# What does this Streptomyces peptidase inhibitor ask of a binder?

A tryptophan on a helix is the most distinctive residue of the site considered here. The target is a peptidase inhibitor from a Streptomyces species, and the tryptophan shares its surface with a second tryptophan and with neighboring strands. The binder is a minibinder of 71 residues that meets this surface with a helix, a strand and nearby loops. All structures and effects below are worked out by computation from modelled interfaces; none is measured by experiment.

Target sequence: MTFAVGGVMTTGTAASASTAGQADHGCESGWVCIYQGWEEWAASTPEHKYYRYGTYKFYNEFDIHMAFNNQTGGAKAYLCRNSNGTNCDKLLVADGVYSVNLTPYNSIKLTP

Starting binder: MEEIRYRVKFFDPPVPNRKEELERILRGVEVEVVSDKEFILISRDDYHDLDTILYVVYSNLGSEFSLQQLN

Backbone model:
Amino acid sequence: MTFAVGGVMTTGTAASASTAGQADHGCESGWVCIYQGWEEWAASTPEHKYYRYGTYKFYNEFDIHMAFNNQTGGAKAYLCRNSNGTNCDKLLVADGVYSVNLTPYNSIKLTP
Amino acid sequence: MEEIRYRVKFFDPPVPNRKEELERILRGVEVEVVSDKEFILISRDDYHDLDTILYVVYSNLGSEFSLQQLN
């Protein structure tokens, strides 16, 4: 799981060495992950993985997704209605898995 | 087996019978009410782990929610 530590942002489905059914669901310690649905959560195949603090735009993320904040040190992830990481009304706390409708959201923002 | 506690929080508007719904779909799991949107699920068996609880709530209630293992 060293890919995330050495760190460039991933560009799609999990670029790290994930296998189906892992206890971390393909979202290694320190990462925030978005899953297209339950099947992807169960298969440990996140659609997106984010590591560095900052704002990441969504493109056509509609309907229910799973989201998992596996960051450490109390780091936070916010779902934001604007693509520039503002108007953020849903906090994803660490160690929580979420079933959320992403239709109104246009970015996710990772902070300390 | 020792108990494992989970927090489920619903983001949908409150539903008056949510405790009863959770008890029905999660047979054998104890449900404590924290608020009209937040419940503690108490599991004392290996079947009701995080993934099973998540799937059962997801597939039966179709709600927006979070699930967090507390211990």

Each variant is compared with the incumbent, the best design so far. At first, that is the starting binder.

## 1. p.Arg27Pro

What happens when the binder's Arg27, in a loop, becomes proline?

Prediction: The replacement is tolerated, with about the same standing as the incumbent, which stays unchanged. Neither Arg27 nor Pro27 has a steady contact with the target. Elsewhere, the binder's Leu54 gains packing on the target's Met66, while the backbone of the binder's Ser63 loses a hydrogen bond to the target's Ser99. The small effect probably reflects the position's lack of direct contact with the target.

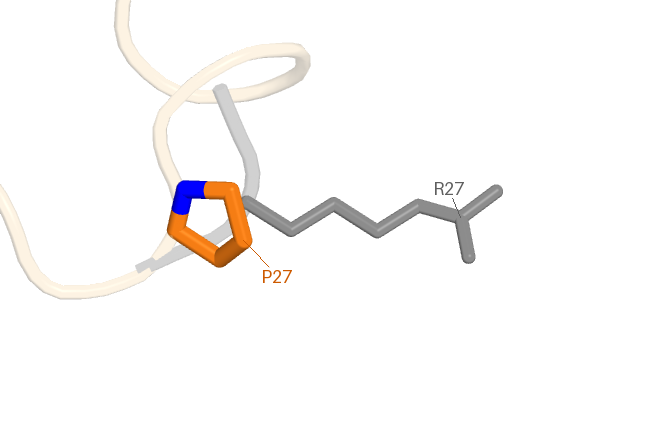
Close-up of p.Arg27Pro, with the old side chain gray and the new one orange; the target's residues are blue in these views, but none is close enough to be drawn here. Throughout, dashed lines are the polar contacts of just the one model drawn; the description keeps to bonds found in a majority of the models.

## 2. p.Leu54Gln/p.Phe65Tyr

What if two binder residues change together, Leu54 on the second helix to glutamine and Phe65 on the fourth strand to tyrosine?

Prediction: The pair is strongly damaging, and the incumbent stays. Leu54 packs on the target's Trp38, Trp41 and Val97; Gln54 keeps Trp38, gains Met66 and loses the other two. Tyr65 retains the packing and backbone pairing of Phe65 with the target's Ser99. A polar side chain in a greasy setting is a plausible reason, but the pair does not show which replacement is responsible.

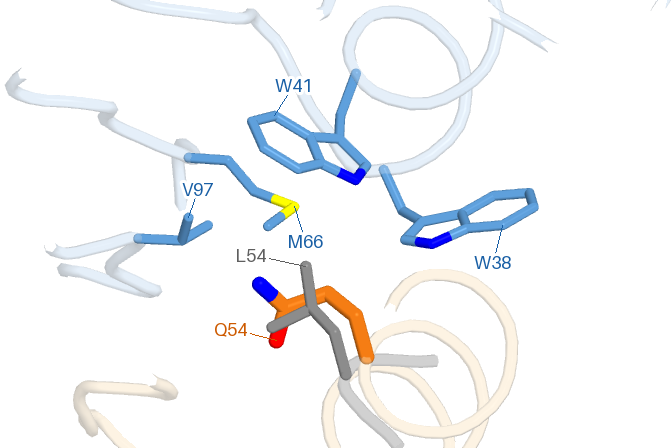
Close-up of p.Leu54Gln, with the target's Trp38, Trp41, Met66 and Val97.

## 3. p.Phe11Tyr

Does the binder's loop residue Phe11 accept a hydroxyl group, becoming tyrosine?

Prediction: It does; the variant is tolerated, roughly level with the incumbent, which is kept. Both aromatic rings pack on the target's Tyr98. The binder's Asp51 loses a hydrogen bond to the target's Trp41, while the binder's Leu54 and Ser63 gain packing on the target's Met66 and Ile64. Keeping an aromatic ring probably matters more here than the added hydroxyl.

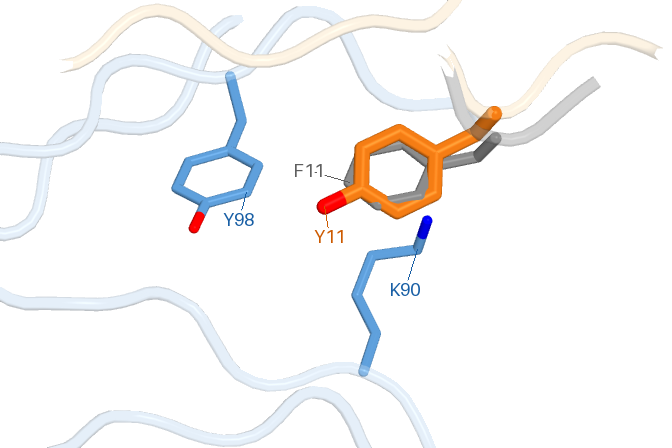
Close-up of p.Phe11Tyr, with the target's Lys90 and Tyr98.

## 4. p.Leu50Phe

What does a larger, aromatic side chain do at the binder's Leu50, on the second helix?

Prediction: This replacement is advantageous, and p.Leu50Phe is carried forward in the new incumbent. Leu50 has no steady contact with the target, whereas Phe50 packs on the target's Val97. The binder's Leu54 also gains packing on the target's Met66, although Asp51 loses its hydrogen bond to the target's Trp41. The likely gain is extra hydrophobic contact from the bigger side chain.

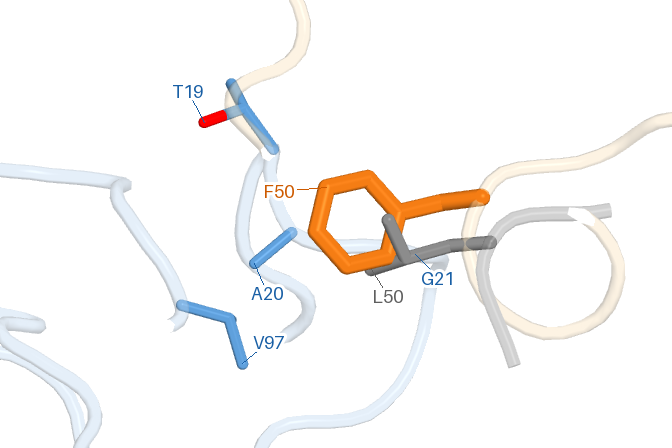
Close-up of p.Leu50Phe, with the target's Thr19, Ala20, Gly21 and Val97.

## 5. p.Gln68Ile

On the binder's fourth strand, how does isoleucine compare with Gln68?

Prediction: Isoleucine is advantageous, so p.Gln68Ile joins p.Leu50Phe in the incumbent. The side chain of Gln68 makes a hydrogen bond to the backbone of the target's Ala94. Ile68 gives that up and packs on the target's Asp95 and Gly96 instead. An inference is that packing a nonpolar side chain here is worth more than one polar contact.

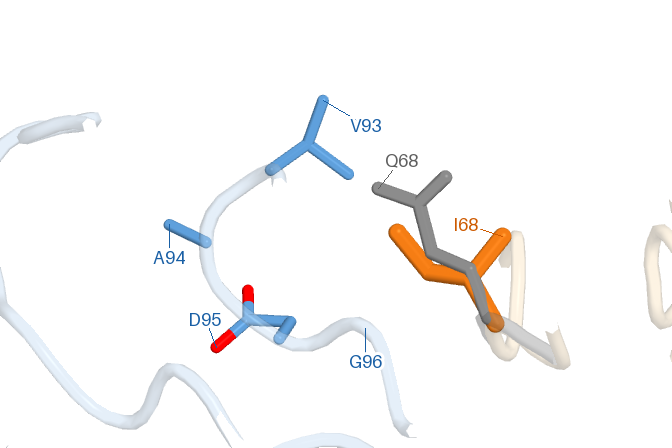
Close-up of p.Gln68Ile, with the target's Val93, Ala94, Asp95 and Gly96.

## 6. p.Glu64Asp

Can the binder's loop residue Glu64 be shortened to aspartate, keeping its negative charge?

Prediction: The shorter acid is plainly damaging, and the incumbent remains. Glu64 packs on the target's Val100 and Asn101, and its side chain bonds to the backbone of Asn101. Asp64 keeps that hydrogen bond and the Val100 packing, and even gains a salt bridge with the target's Lys90, but no longer packs on Asn101. The shorter reach is a plausible cause.

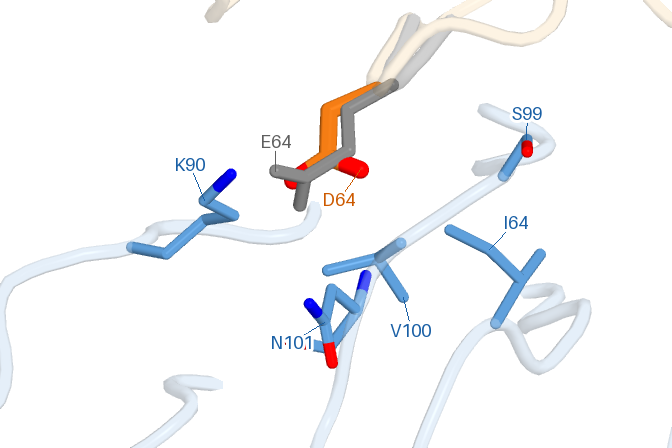
Close-up of p.Glu64Asp, with the target's Ile64, Lys90, Ser99, Val100 and Asn101.

## 7. p.Asp46Lys/p.Ser66Gly

What follows from replacing the binder's Asp46, in a loop, with lysine and its Ser66, on the fourth strand, with glycine?

Prediction: Together they are advantageous, and both enter the incumbent alongside Phe50 and Ile68. Position 46 has no steady target contact before or after. Ser66 packs on the target's Tyr98, while Gly66 makes only marginal contact with the target's Val97 and Tyr98. Elsewhere, the binder's Phe11 gains packing on the target's Lys90 and Val100, and Glu64 gains a salt bridge with Lys90; the backbone hydrogen bond from Ser63 to the target's Ser99 disappears. These gains may contribute, but the credit cannot be divided between the two replacements.

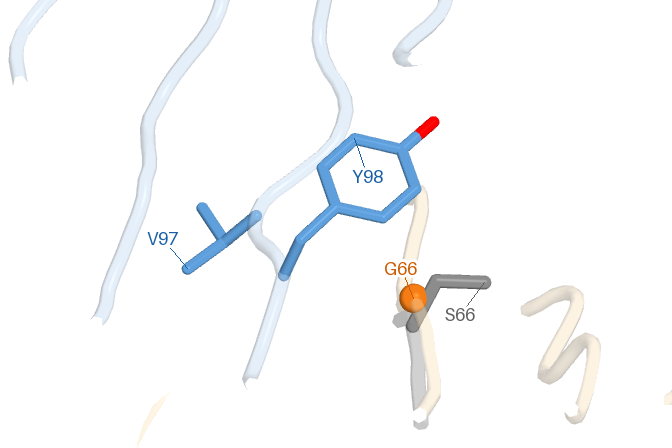
Close-up of p.Ser66Gly, with the target's Val97 and Tyr98.

## 8. p.Gly66Pro

If the binder's strand residue Gly66 becomes proline, does the interface hold?

Prediction: The variant is strongly damaging, and Gly66 stays. Yet Pro66 packs on the target's Tyr98, where glycine has only a light touch, and Ser63 recovers its backbone hydrogen bond to the target's Ser99. The contacts therefore do not explain the loss. Proline's rigid backbone, poorly suited to a strand, is one possible reason.

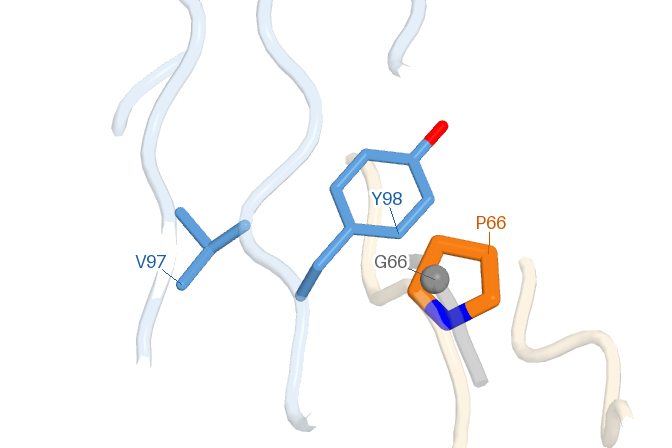
Close-up of p.Gly66Pro, with the target's Val97 and Tyr98.

## 9. p.Glu64Ala

What happens when alanine removes most of the side chain of the binder's Glu64?

Prediction: The replacement is strongly damaging, and the incumbent is unchanged. Glu64 now forms a salt bridge with the target's Lys90, packs on Val100 and Asn101, and bonds to the backbone of Asn101. Ala64 merely grazes the target's Ser99 and Val100. Alanine is too small and uncharged to replace those interactions, which probably accounts for the loss.

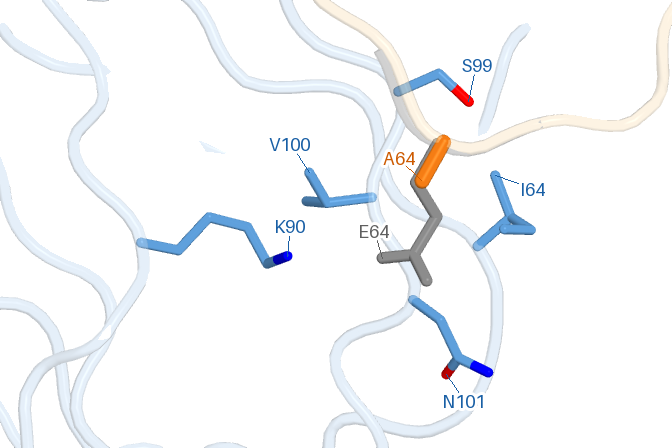
Close-up of p.Glu64Ala, with the target's Ile64, Lys90, Ser99, Val100 and Asn101.

## 10. p.Leu54Asn/p.Glu64Arg

What if the binder's Leu54, on the helix, becomes asparagine while its loop residue Glu64 becomes arginine?

Prediction: The double variant is strongly damaging, and neither replacement is kept. In the incumbent, Leu54 packs on the target's Trp38, Trp41, Met66 and Val97, while Glu64 engages Lys90, Val100 and Asn101. Neither new side chain is placed reliably enough to read its contacts. Losing a nonpolar side chain and reversing a charge near the target's lysine both look unfavorable, but their shares cannot be separated.

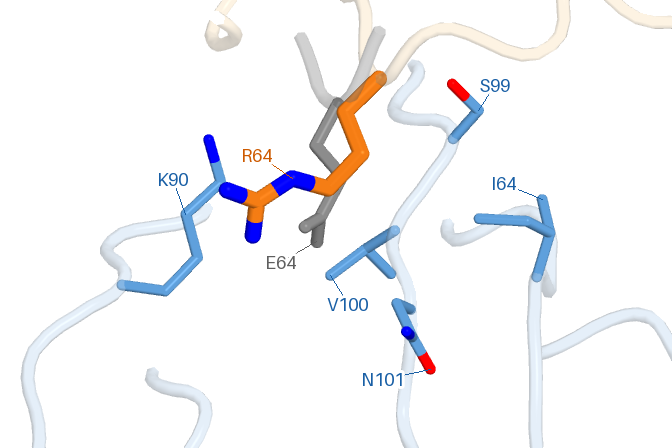
Close-up of p.Glu64Arg, with the target's Ile64, Lys90, Ser99, Val100 and Asn101.

## 11. p.Tyr58Phe/p.Ile68Val

Do two changes in the binder, Tyr58 on the helix to phenylalanine and Ile68 on the strand to valine, alter the result?

Prediction: Hardly; the pair is tolerated, and the incumbent stays as it is. Phe58 preserves tyrosine's packing on the target's Trp38 and Met66 and adds Ser99. Val68 has only loose contacts around the target's Asp95, where Ile68 packs. The similar size and character of the new side chains may explain the small net effect, though opposing effects could also cancel.

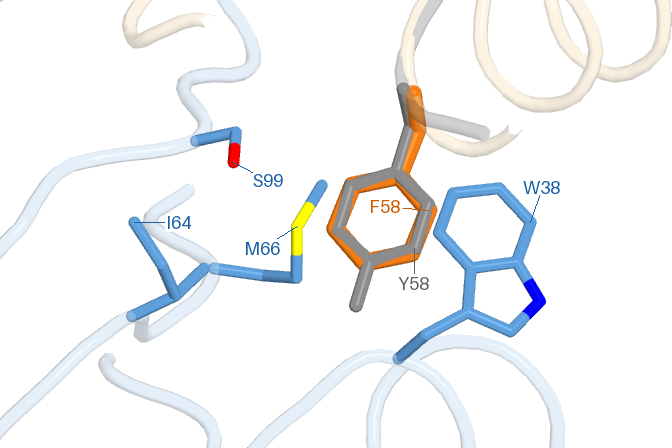
Close-up of p.Tyr58Phe, with the target's Trp38, Ile64, Met66 and Ser99.

## 12. p.Leu67Pro

Can proline stand in for Leu67 on the binder's fourth strand?

Prediction: The replacement is strongly damaging, so Leu67 remains. Leu67 pairs backbone to backbone with the target's Val97. Pro67 loses that hydrogen bond and packs on the target's Val93 and Tyr98, while the whole binder shifts in the model. Ile68 picks up a backbone bond to Val97 but loses its packing on Asp95. Proline's reduced capacity for backbone hydrogen bonding is the likely problem.

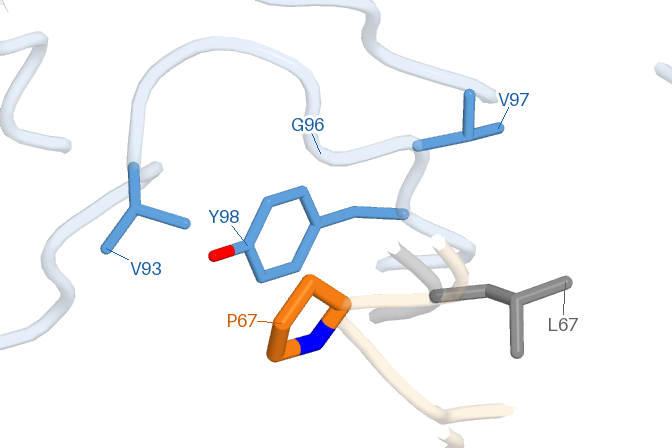
Close-up of p.Leu67Pro, with the target's Val93, Gly96, Val97 and Tyr98.

## 13. p.Leu67Arg

What if the binder's Leu67 becomes arginine, a long, charged residue?

Prediction: This too is strongly damaging, and the incumbent holds. Arg67 keeps the backbone pairing with the target's Val97, so that bond alone is not enough. The binder's Leu54 loses its packing on the target's Met66 and Val97, and Ile68 loses Asp95. A bulky charge may disturb these nonpolar neighbors, though the contacts do not prove it.

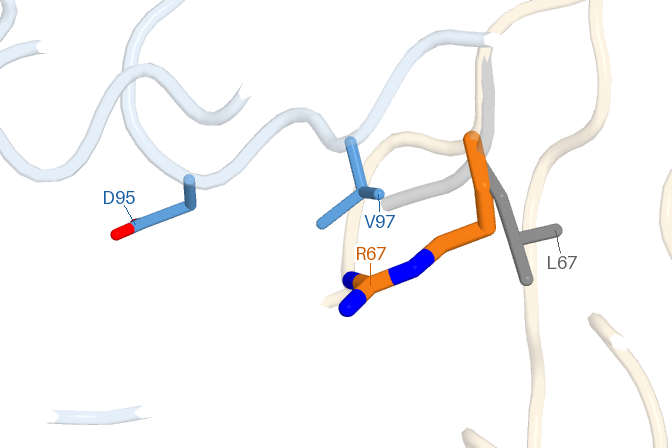
Close-up of p.Leu67Arg, with the target's Asp95 and Val97.

## 14. p.Tyr55Asn

Is an aromatic ring needed at the binder's Tyr55, on the second helix, or will asparagine do?

Prediction: Asparagine is tolerated, performing about as well as tyrosine, and the incumbent is retained. Both side chains pack on the target's Trp38, and the binder's Tyr58 gains packing on the target's Ser99. The preserved tryptophan contact probably limits the effect of losing the ring.

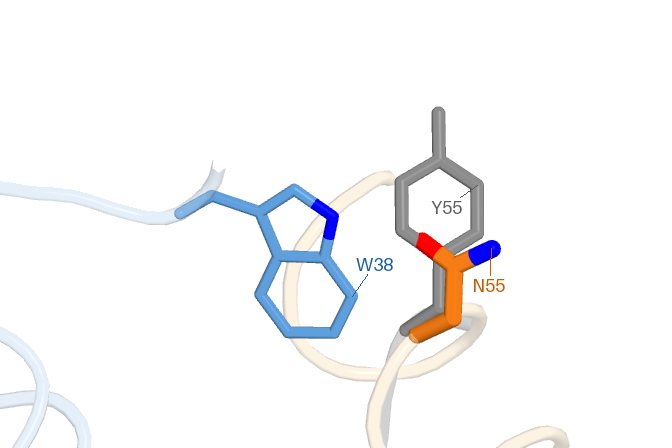
Close-up of p.Tyr55Asn, with the target's Trp38.

## 15. p.Tyr58Arg

How does the binder's helix position 58 respond when tyrosine gives way to positively charged arginine?

Prediction: It tolerates the change, with no clear gain or loss, and Tyr58 stays in the incumbent. Tyr58 packs on the target's Trp38 and Met66; Arg58 keeps Trp38 and exchanges Met66 for Ser99. Arginine's long side chain can still pack on the tryptophan, which plausibly offsets the lost ring.

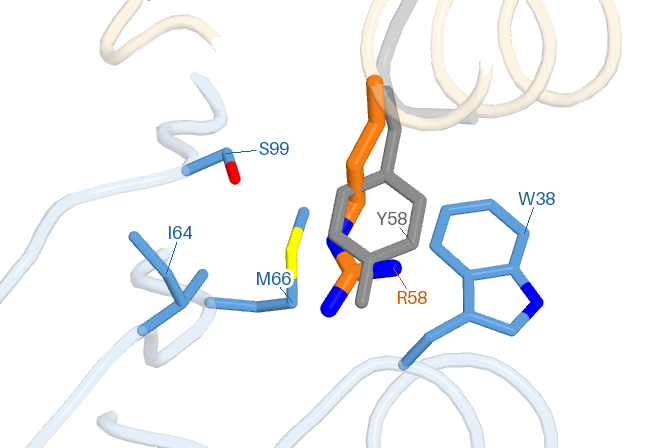
Close-up of p.Tyr58Arg, with the target's Trp38, Ile64, Met66 and Ser99.

## 16. p.Glu64Leu

Could a nonpolar side chain, leucine, serve in place of the binder's Glu64?

Prediction: It is strongly damaging, and Glu64 is kept. Leu64 packs on the target's Ile64 and Val100, but it loses the salt bridge with Lys90, the hydrogen bond to the backbone of Asn101 and the packing on Asn101. Leucine is similar in size but cannot supply the charge or polar contact, a likely reason for the loss.

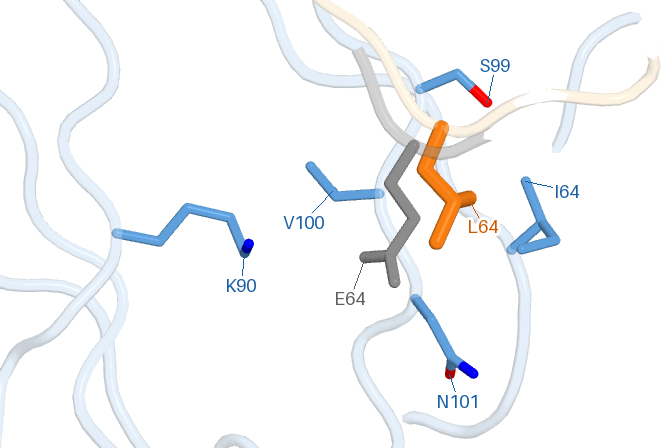
Close-up of p.Glu64Leu, with the target's Ile64, Lys90, Ser99, Val100 and Asn101.

## 17. p.Asp51Glu

Does lengthening the binder's Asp51, on the second helix, to glutamate make a difference?

Prediction: Not a clear one; the replacement is tolerated, and the incumbent keeps Asp51. Asp51 sits only loosely against the target's His25, Trp38 and Trp41, whereas Glu51 forms a hydrogen bond to His25. The retained negative charge may explain the similarity, and the added bond brings no evident predicted advantage.

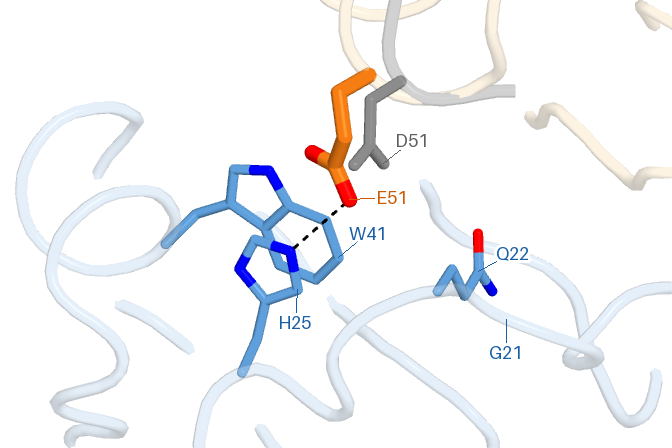
Close-up of p.Asp51Glu, with the target's Gly21, Gln22, His25 and Trp41.

## The final design

The best design is the incumbent from the seventh trial, carrying p.Asp46Lys/p.Leu50Phe/p.Ser66Gly/p.Gln68Ile. It is predicted to be far better than the starting binder, with a confidently modelled interface. Whether it binds in reality is unknown.

Final binder: MEEIRYRVKFFDPPVPNRKEELERILRGVEVEVVSDKEFILISRDKYHDFDTILYVVYSNLGSEFGLIQLN

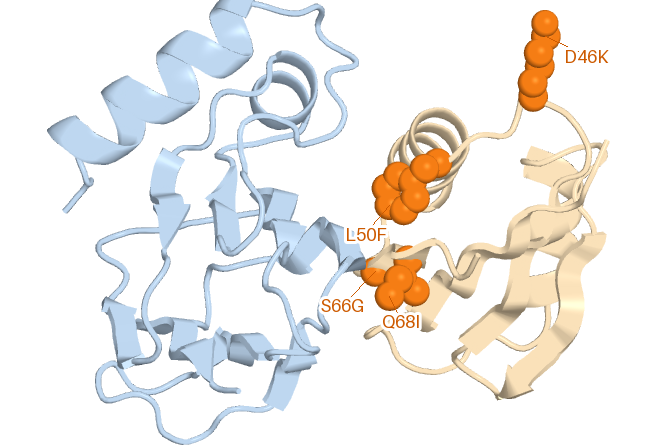
The whole final complex, with the target pale blue, the binder pale orange and the side chains that differ from the start shown as orange spheres.

## What this target wants from a binder

The predictions favor a nonpolar helix face against the target's Trp38, Trp41, Met66 and Val97. Phenylalanine at binder position 50 is supported by a single replacement. Leucine at 54 looks important, but its polar substitutes appear only in strongly damaging pairs, so its own weight is unproven. Positions 55 and 58 are more forgiving: asparagine at 55 and arginine at 58 are both tolerated while contact with Trp38 persists.

Binder position 64 gives the clearest lesson. It favors glutamate, long enough and negatively charged, beside the target's Lys90 and Asn101. Aspartate is predicted to be worse, alanine and leucine much worse; arginine also fares badly, but only alongside another replacement.

On the binder's strand, the predictions favor leucine at 67 and a nonpolar side chain at 68, where isoleucine improves on glutamine. Valine at 68 is tolerated only in a pair, so its separate effect is uncertain. Proline is best avoided at 66 and 67, as is arginine at 67. Glycine at 66 arrives in an advantageous pair, leaving its own contribution open.

At binder position 11, either phenylalanine or tyrosine suits the target's Tyr98, and at 51 either acid is acceptable. Across the site, a new contact does not guarantee a better predicted design: it matters what is given up to make it.